A glutamate on a loop of human myosin phosphatase Rho-interacting protein (MPRIP) sat at the heart of this site, within reach of all three complementarity-determining regions (CDRs) of a nanobody. Nothing here was measured experimentally: the structures and the effects on binding were all computed predictions.

Target sequence: KPIYGGWLLLAPDGTDFDNPVHRSRKWQRRFFILYEHGLLRYALDEMPTTLPQGTINMNQCTDVVDGEGRTGQKFSLCILTPEKEHFIRAETKEIVSGWLEMLMVYPR

Starting nanobody: EVQLVESGGGLVQPGGSLRLSCAASGFRFSSYTMAWYRQAPGKGRELVARIYSNGGTYYADSVKGRFTISRDNAKNTLYLQMNSLRPEDTAVYYCAAKLYHGIIDYTEDAYDYWGQGTLVTVSS

The two are predicted to dock like this:
Amino acid sequence: KPIYGGWLLLAPDGTDFDNPVHRSRKWQRRFFILYEHGLLRYALDEMPTTLPQGTINMNQCTDVVDGEGRTGQKFSLCILTPEKEHFIRAETKEIVSGWLEMLMVYPR
Amino acid sequence: EVQLVESGGGLVQPGGSLRLSCAASGFRFSSYTMAWYRQAPGKGRELVARIYSNGGTYYADSVKGRFTISRDNAKNTLYLQMNSLRPEDTAVYYCAAKLYHGIIDYTEDAYDYWGQGTLVTVSS
């Protein structure tokens, strides 16, 4: 059951913000849906039936932190999992704050 | 300031066709779910058709096969092509816009912005 959602910008997979070439990459606009069981999936539109571009298992999330220091972008978050780091960015402080509130319950 | 401005309504004979347009401004049109609603005299508003940001559509049973919803994100314009019109299609037609965000409930039928409406009369 979806419980939270919205449009966010997602850094391209494998982006290393310590690498200057990677910092110029264009962020990807995706619609994110957080499901009740902790799956965070993203897709090209807001329909829940759209084939997702990817997923993040929040139940395996080790940390959710402010992303500005790493990304250079306001209103960004870093979602850490054992497999990789995910960087998302919102358009406003209000939007990113809402997402942080929803996501920060997962790290252990 | 958000604006939704419908146009294209008018008087048409049964079996005829009409194309409605809705010009949108003041928001990121390409991210919104758009819809047409209609309200006949003395009745509540009812959904006619919905189109999601990337083109998926839904139609009320009463118009399926006769009406086509579409959008042009480059022009910030929503359209409704109405064919094989019947007297029961007579109504004021409204453009509506919704951004899914925050707490998500796909069964909710509340829209963020509404236009003023355009009258369609189907009569001999």

Residues are numbered sequentially along each chain, not by an antibody scheme. The glutamate, target Glu46, shared its loop with Asp45, Met47 and Pro48. Beside it lay target strands carrying Tyr4, Gly5, Trp7, Arg29 and Phe31, which met the binder's CDR1 and CDR3. In each round a script made one edit to the running best, beginning with the starting nanobody.

## Round 1: Gly102→Glu

Binder Gly102, in CDR3, made a backbone-to-backbone hydrogen bond with target Gly5. Our calculations indicated that Gly102→Glu strongly disfavored complex formation, and the starting design remained the running best. The variant could not be placed reliably on the target. The close approach of the two backbones probably left no room for a side chain.

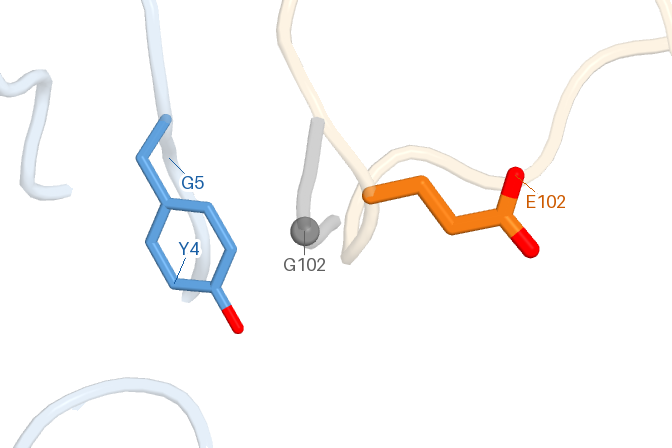
Gly102→Glu, with the old residue in gray, the new side chain in orange, and target Tyr4 and Gly5 in blue. The close-ups each come from a single predicted structure, whose polar contacts are dashed; only those that persist from model to model count as bonds in the text.

## Round 2: Tyr52→His

In CDR2, binder Tyr52 rested against target Glu46 and Met47. In the model, Tyr52→His rendered the binder far less sticky toward the target, and the edit was dropped. No trustworthy arrangement of the complex emerged. Histidine's smaller, more polar ring may have been a poor cover for the methionine and the glutamate's aliphatic stem.

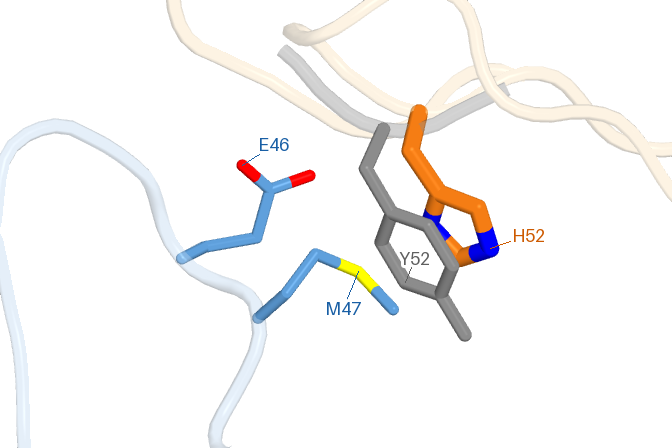
Tyr52→His beside target Glu46 and Met47.

## Round 3: Asn54→Gly

Binder Asn54, also in CDR2, lay against target Asp45. Asn54→Gly greatly strengthened predicted binding, and the variant became the running best. Gly54 hydrogen-bonded to Asp45 through its backbone. Glycine allows backbone angles that are costly for most residues, so losing the side chain may have let this turn settle closer to the acidic loop.

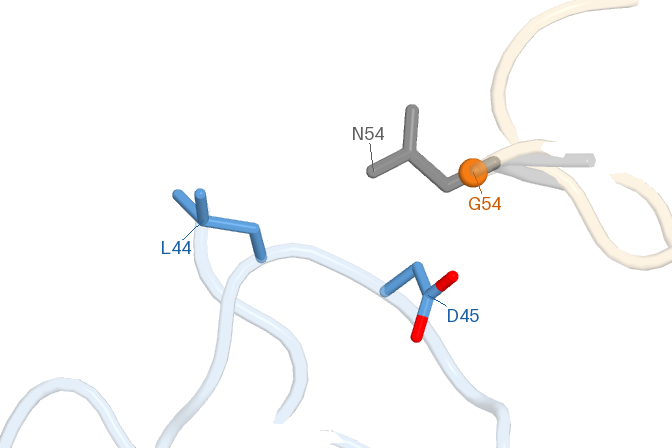
Asn54→Gly beside target Leu44 and Asp45.

## Round 4: Gly102→Asn

With Gly54 in place, Gly102→Asn altered the binder residue whose backbone paired with target Gly5. The calculations showed complex formation to be heavily disfavored, so the running best stood. The binder's position on the target became uncertain. Asparagine is neutral and shorter than glutamate, which suggested that charge alone did not explain round 1, and that bulk or backbone geometry mattered.

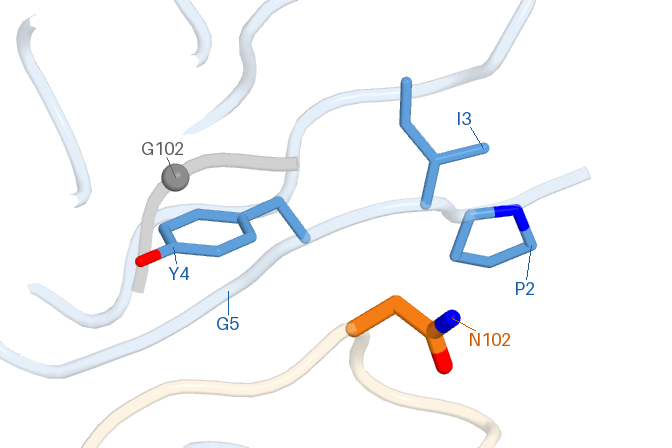
Gly102→Asn near target Pro2, Ile3, Tyr4 and Gly5, with the old binder superimposed on the new pose.

## Round 5: Ser31→Tyr

Binder Ser31, in CDR1, leaned on target Trp7, made a backbone hydrogen bond to it, and also hydrogen-bonded to target Arg29. As modelled, Ser31→Tyr made the binder much less sticky, and it was not kept. The prediction gave no dependable complex to inspect. A large aromatic ring probably could not fit where serine had tucked in beside two bulky target residues.

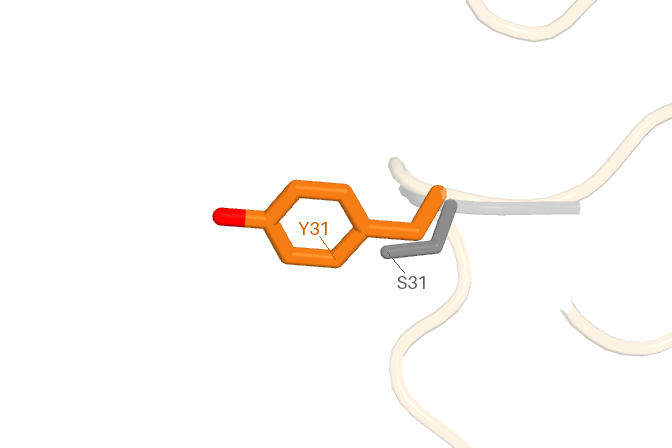
Ser31→Tyr, with the old binder superimposed on the new pose and no target residue near enough to draw.

## Round 6: Ser31→Glu

Ser31→Glu replaced the same binder serine, next to target Trp7 and Arg29. It left predicted binding about unchanged, and the running best kept its serine. Glu31 preserved the Trp7 contacts, lay along Arg29 and formed a salt bridge with it. Elsewhere, binder Leu99, His101 and Ile104 gained contact with target Trp7, Ile95 and Ile33, respectively, while binder Thr33 lost a backbone hydrogen bond to target Glu46. That loss, or the cost of ordering a long side chain, may have offset the gains.

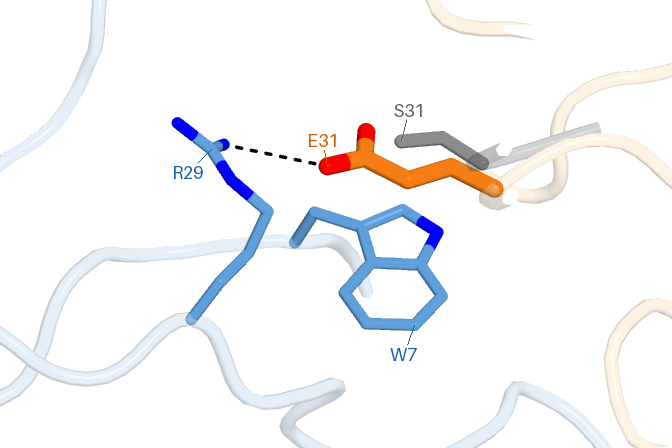
Ser31→Glu beside target Trp7 and Arg29.

## Round 7: Ser31→Asn

Ser31→Asn put a neutral amide in place of the binder serine that touched target Trp7 and Arg29. Our calculations indicated that it disfavored complex formation, and it was set aside. Asn31 made the same kinds of contact as serine, but binder Thr33 again lost its backbone hydrogen bond to target Glu46. Binder Arg28 also parted from target Arg29, giving up packing along with a close approach of like charges. The extra bulk seemed to disturb its neighbors without adding a compensating interaction.

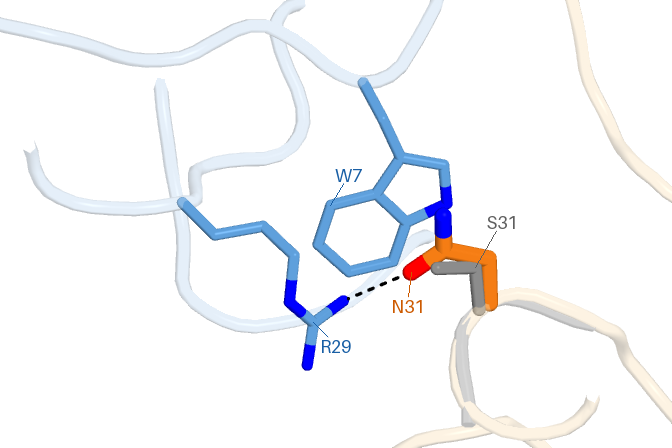
Ser31→Asn beside target Trp7 and Arg29.

## Round 8: Ser31→Asp

Ser31→Asp exchanged that serine, still facing target Trp7 and Arg29, for a short acidic residue. In the model, the edit rendered the binder stickier, and it joined Gly54 in the running best. Asp31 retained the packing and backbone hydrogen bond with Trp7 and formed a salt bridge with Arg29. Aspartate is about the size of asparagine and has the charge of glutamate, so the series suggested that this position rewarded negative charge on a short side chain.

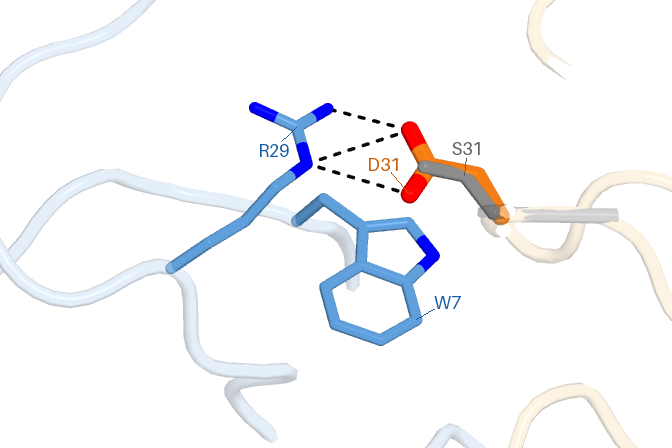
Ser31→Asp beside target Trp7 and Arg29.

## Round 9: Ser53→Lys

Binder Ser53, in CDR2, held target Glu46 through both backbone and side-chain hydrogen bonds. Ser53→Lys sharply weakened predicted binding and was discarded. No convincing placement of the binder was found. Although lysine complements glutamate in charge, it was probably too long to reproduce the close-range bonding of a small hydroxyl.

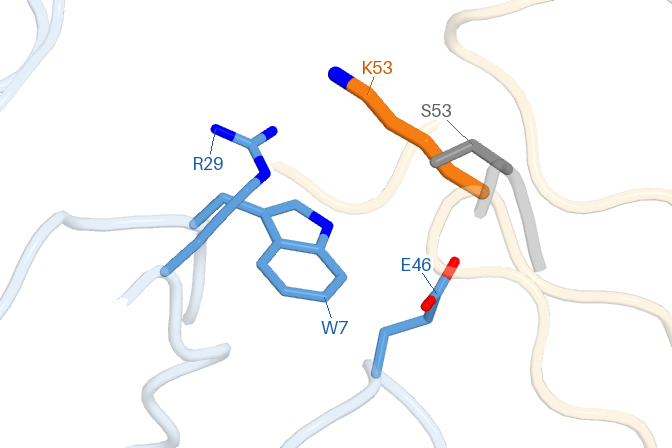
Ser53→Lys with target Trp7, Arg29 and Glu46, the old binder superimposed on the new pose.

## Round 10: Tyr32→Lys

Binder Tyr32, in CDR1, only grazed target Glu46. By our calculations, Tyr32→Lys strongly disfavored complex formation, and the running best stayed as it was. The variant had no well-defined binding mode. So marginal a contact did not explain so large a drop, though the ring may have helped support the binder's own loops.

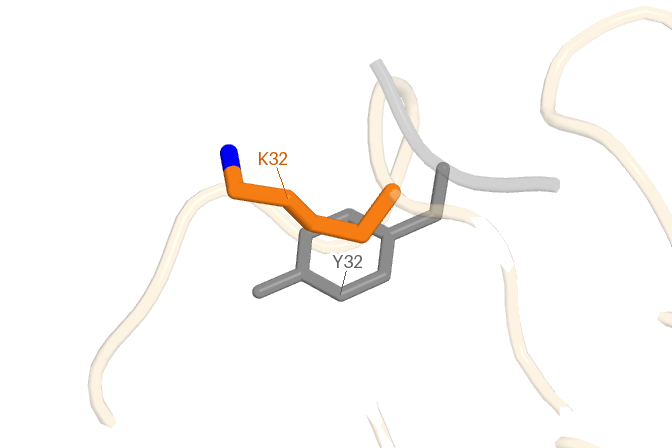
Tyr32→Lys, with no target residue near enough to draw.

## Round 11: His101→Arg

In CDR3, binder His101 brushed target Gly5 and Gly6. His101→Arg made the modelled binder stickier, and it was carried forward with Asp31 and Gly54. Arg101 rested on Ile95, in a target helix. No salt bridge appeared, so the benefit more likely came from arginine's reach to a hydrophobic surface than from its charge.

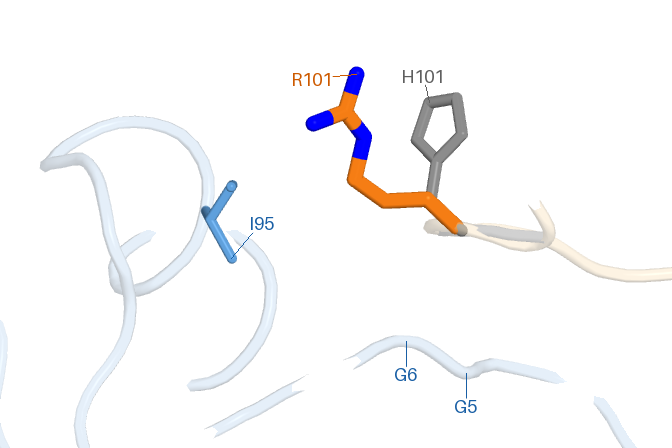
His101→Arg with target Gly5, Gly6 and Ile95.

## Round 12: Gly102→Val

Gly102→Val placed a branched, nonpolar residue where the binder's backbone bonded to target Gly5. It greatly weakened computed binding, and glycine was retained. The model could not settle on a bound orientation. Acidic, neutral polar and hydrophobic replacements had now fared alike, pointing to a need for glycine's small size or conformational freedom.

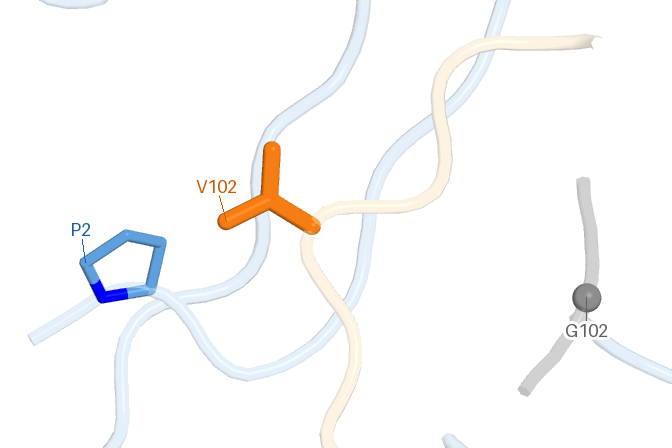
Gly102→Val near target Pro2, with the old binder superimposed on the new pose.

## Round 13: Arg28→Gln

Binder Arg28, in CDR1, formed a salt bridge with target Glu91 and lay against target Arg29 despite their shared positive charge. Our calculations indicated that Arg28→Gln disfavored complex formation, so the running best kept arginine. Gln28 made no lasting contact with the target. The salt bridge and packing were apparently worth more than any relief from repulsion.

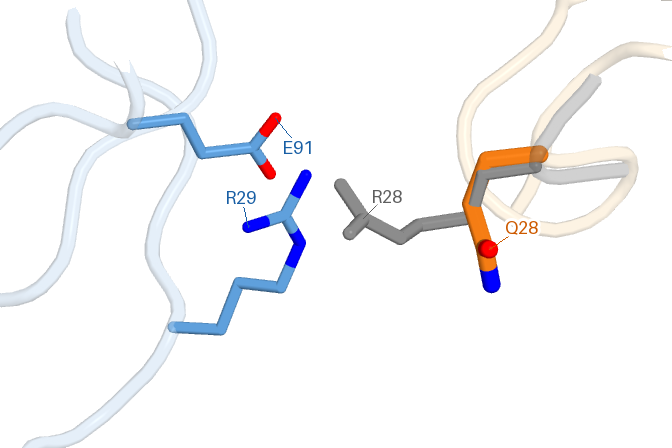
Arg28→Gln with target Arg29 and Glu91.

## Round 14: Tyr100→Phe

Binder Tyr100, in CDR3, pressed against target Phe31 and Glu46. In the prediction, Tyr100→Phe left the binder less sticky, and it was not adopted. Phe100 touched the same residues, but binder Ile104 and Tyr106 both lost contact with target Ile33. The hydroxyl may have helped position the rest of CDR3, although the contacts did not show how.

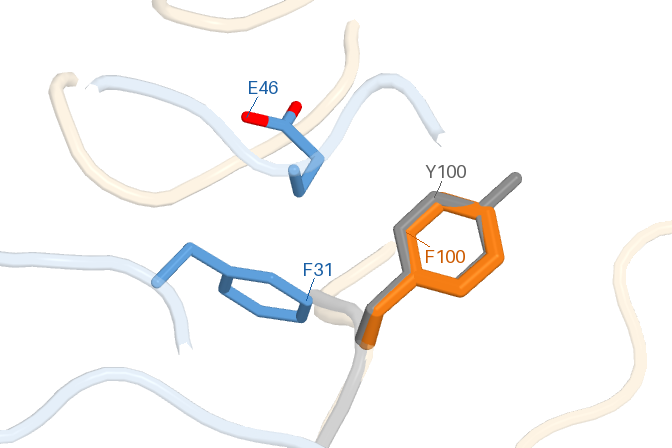
Tyr100→Phe beside target Phe31 and Glu46.

## The resulting design

The best design overall carried Ser31→Asp + Asn54→Gly + His101→Arg. It was predicted to bind far better than the starting nanobody, and its interface was modelled with confidence.

Final sequence: EVQLVESGGGLVQPGGSLRLSCAASGFRFSDYTMAWYRQAPGKGRELVARIYSGGGTYYADSVKGRFTISRDNAKNTLYLQMNSLRPEDTAVYYCAAKLYRGIIDYTEDAYDYWGQGTLVTVSS

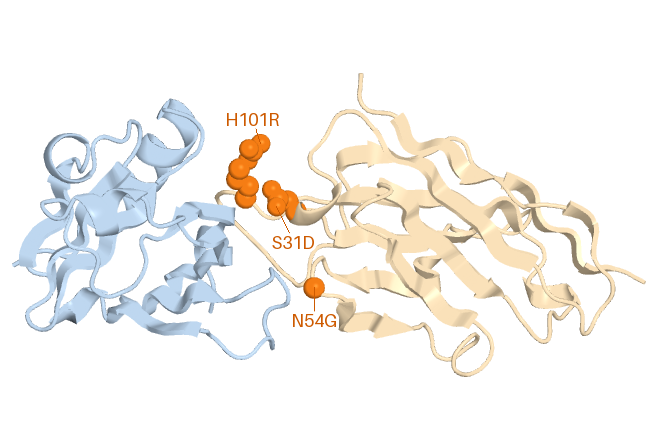
The final complex, with the target in pale blue, the binder in pale orange, and the side chains that differ from the start as orange spheres.

## What this target wants

At the target's acidic loop, the predictions favored small binder residues that hydrogen-bonded at close range: Thr33 and Ser53 to Glu46, and Gly54 to Asp45. Binder Tyr52 and Tyr100 supplied aromatic packing around that loop. Near target Trp7, the preferred arrangement was a short acid at binder position 31 for target Arg29, with arginine at 28 for target Glu91.

Along the target's first strand, the models favored glycine at binder position 102 for backbone pairing with Gly5, preceded by a long side chain, arginine, reaching target Ile95. Binder Ile103, Ile104 and Tyr106 together covered target Pro2, Tyr4, Ile33 and Pro48, although, like Thr33, they were never varied.

The predictions argued most strongly against adding a side chain at binder position 102, a bulky ring at 31, lysine at 32 or 53, and histidine at 52. Asparagine at 31, glutamine at 28 and removal of the Tyr100 hydroxyl carried smaller but clear predicted costs.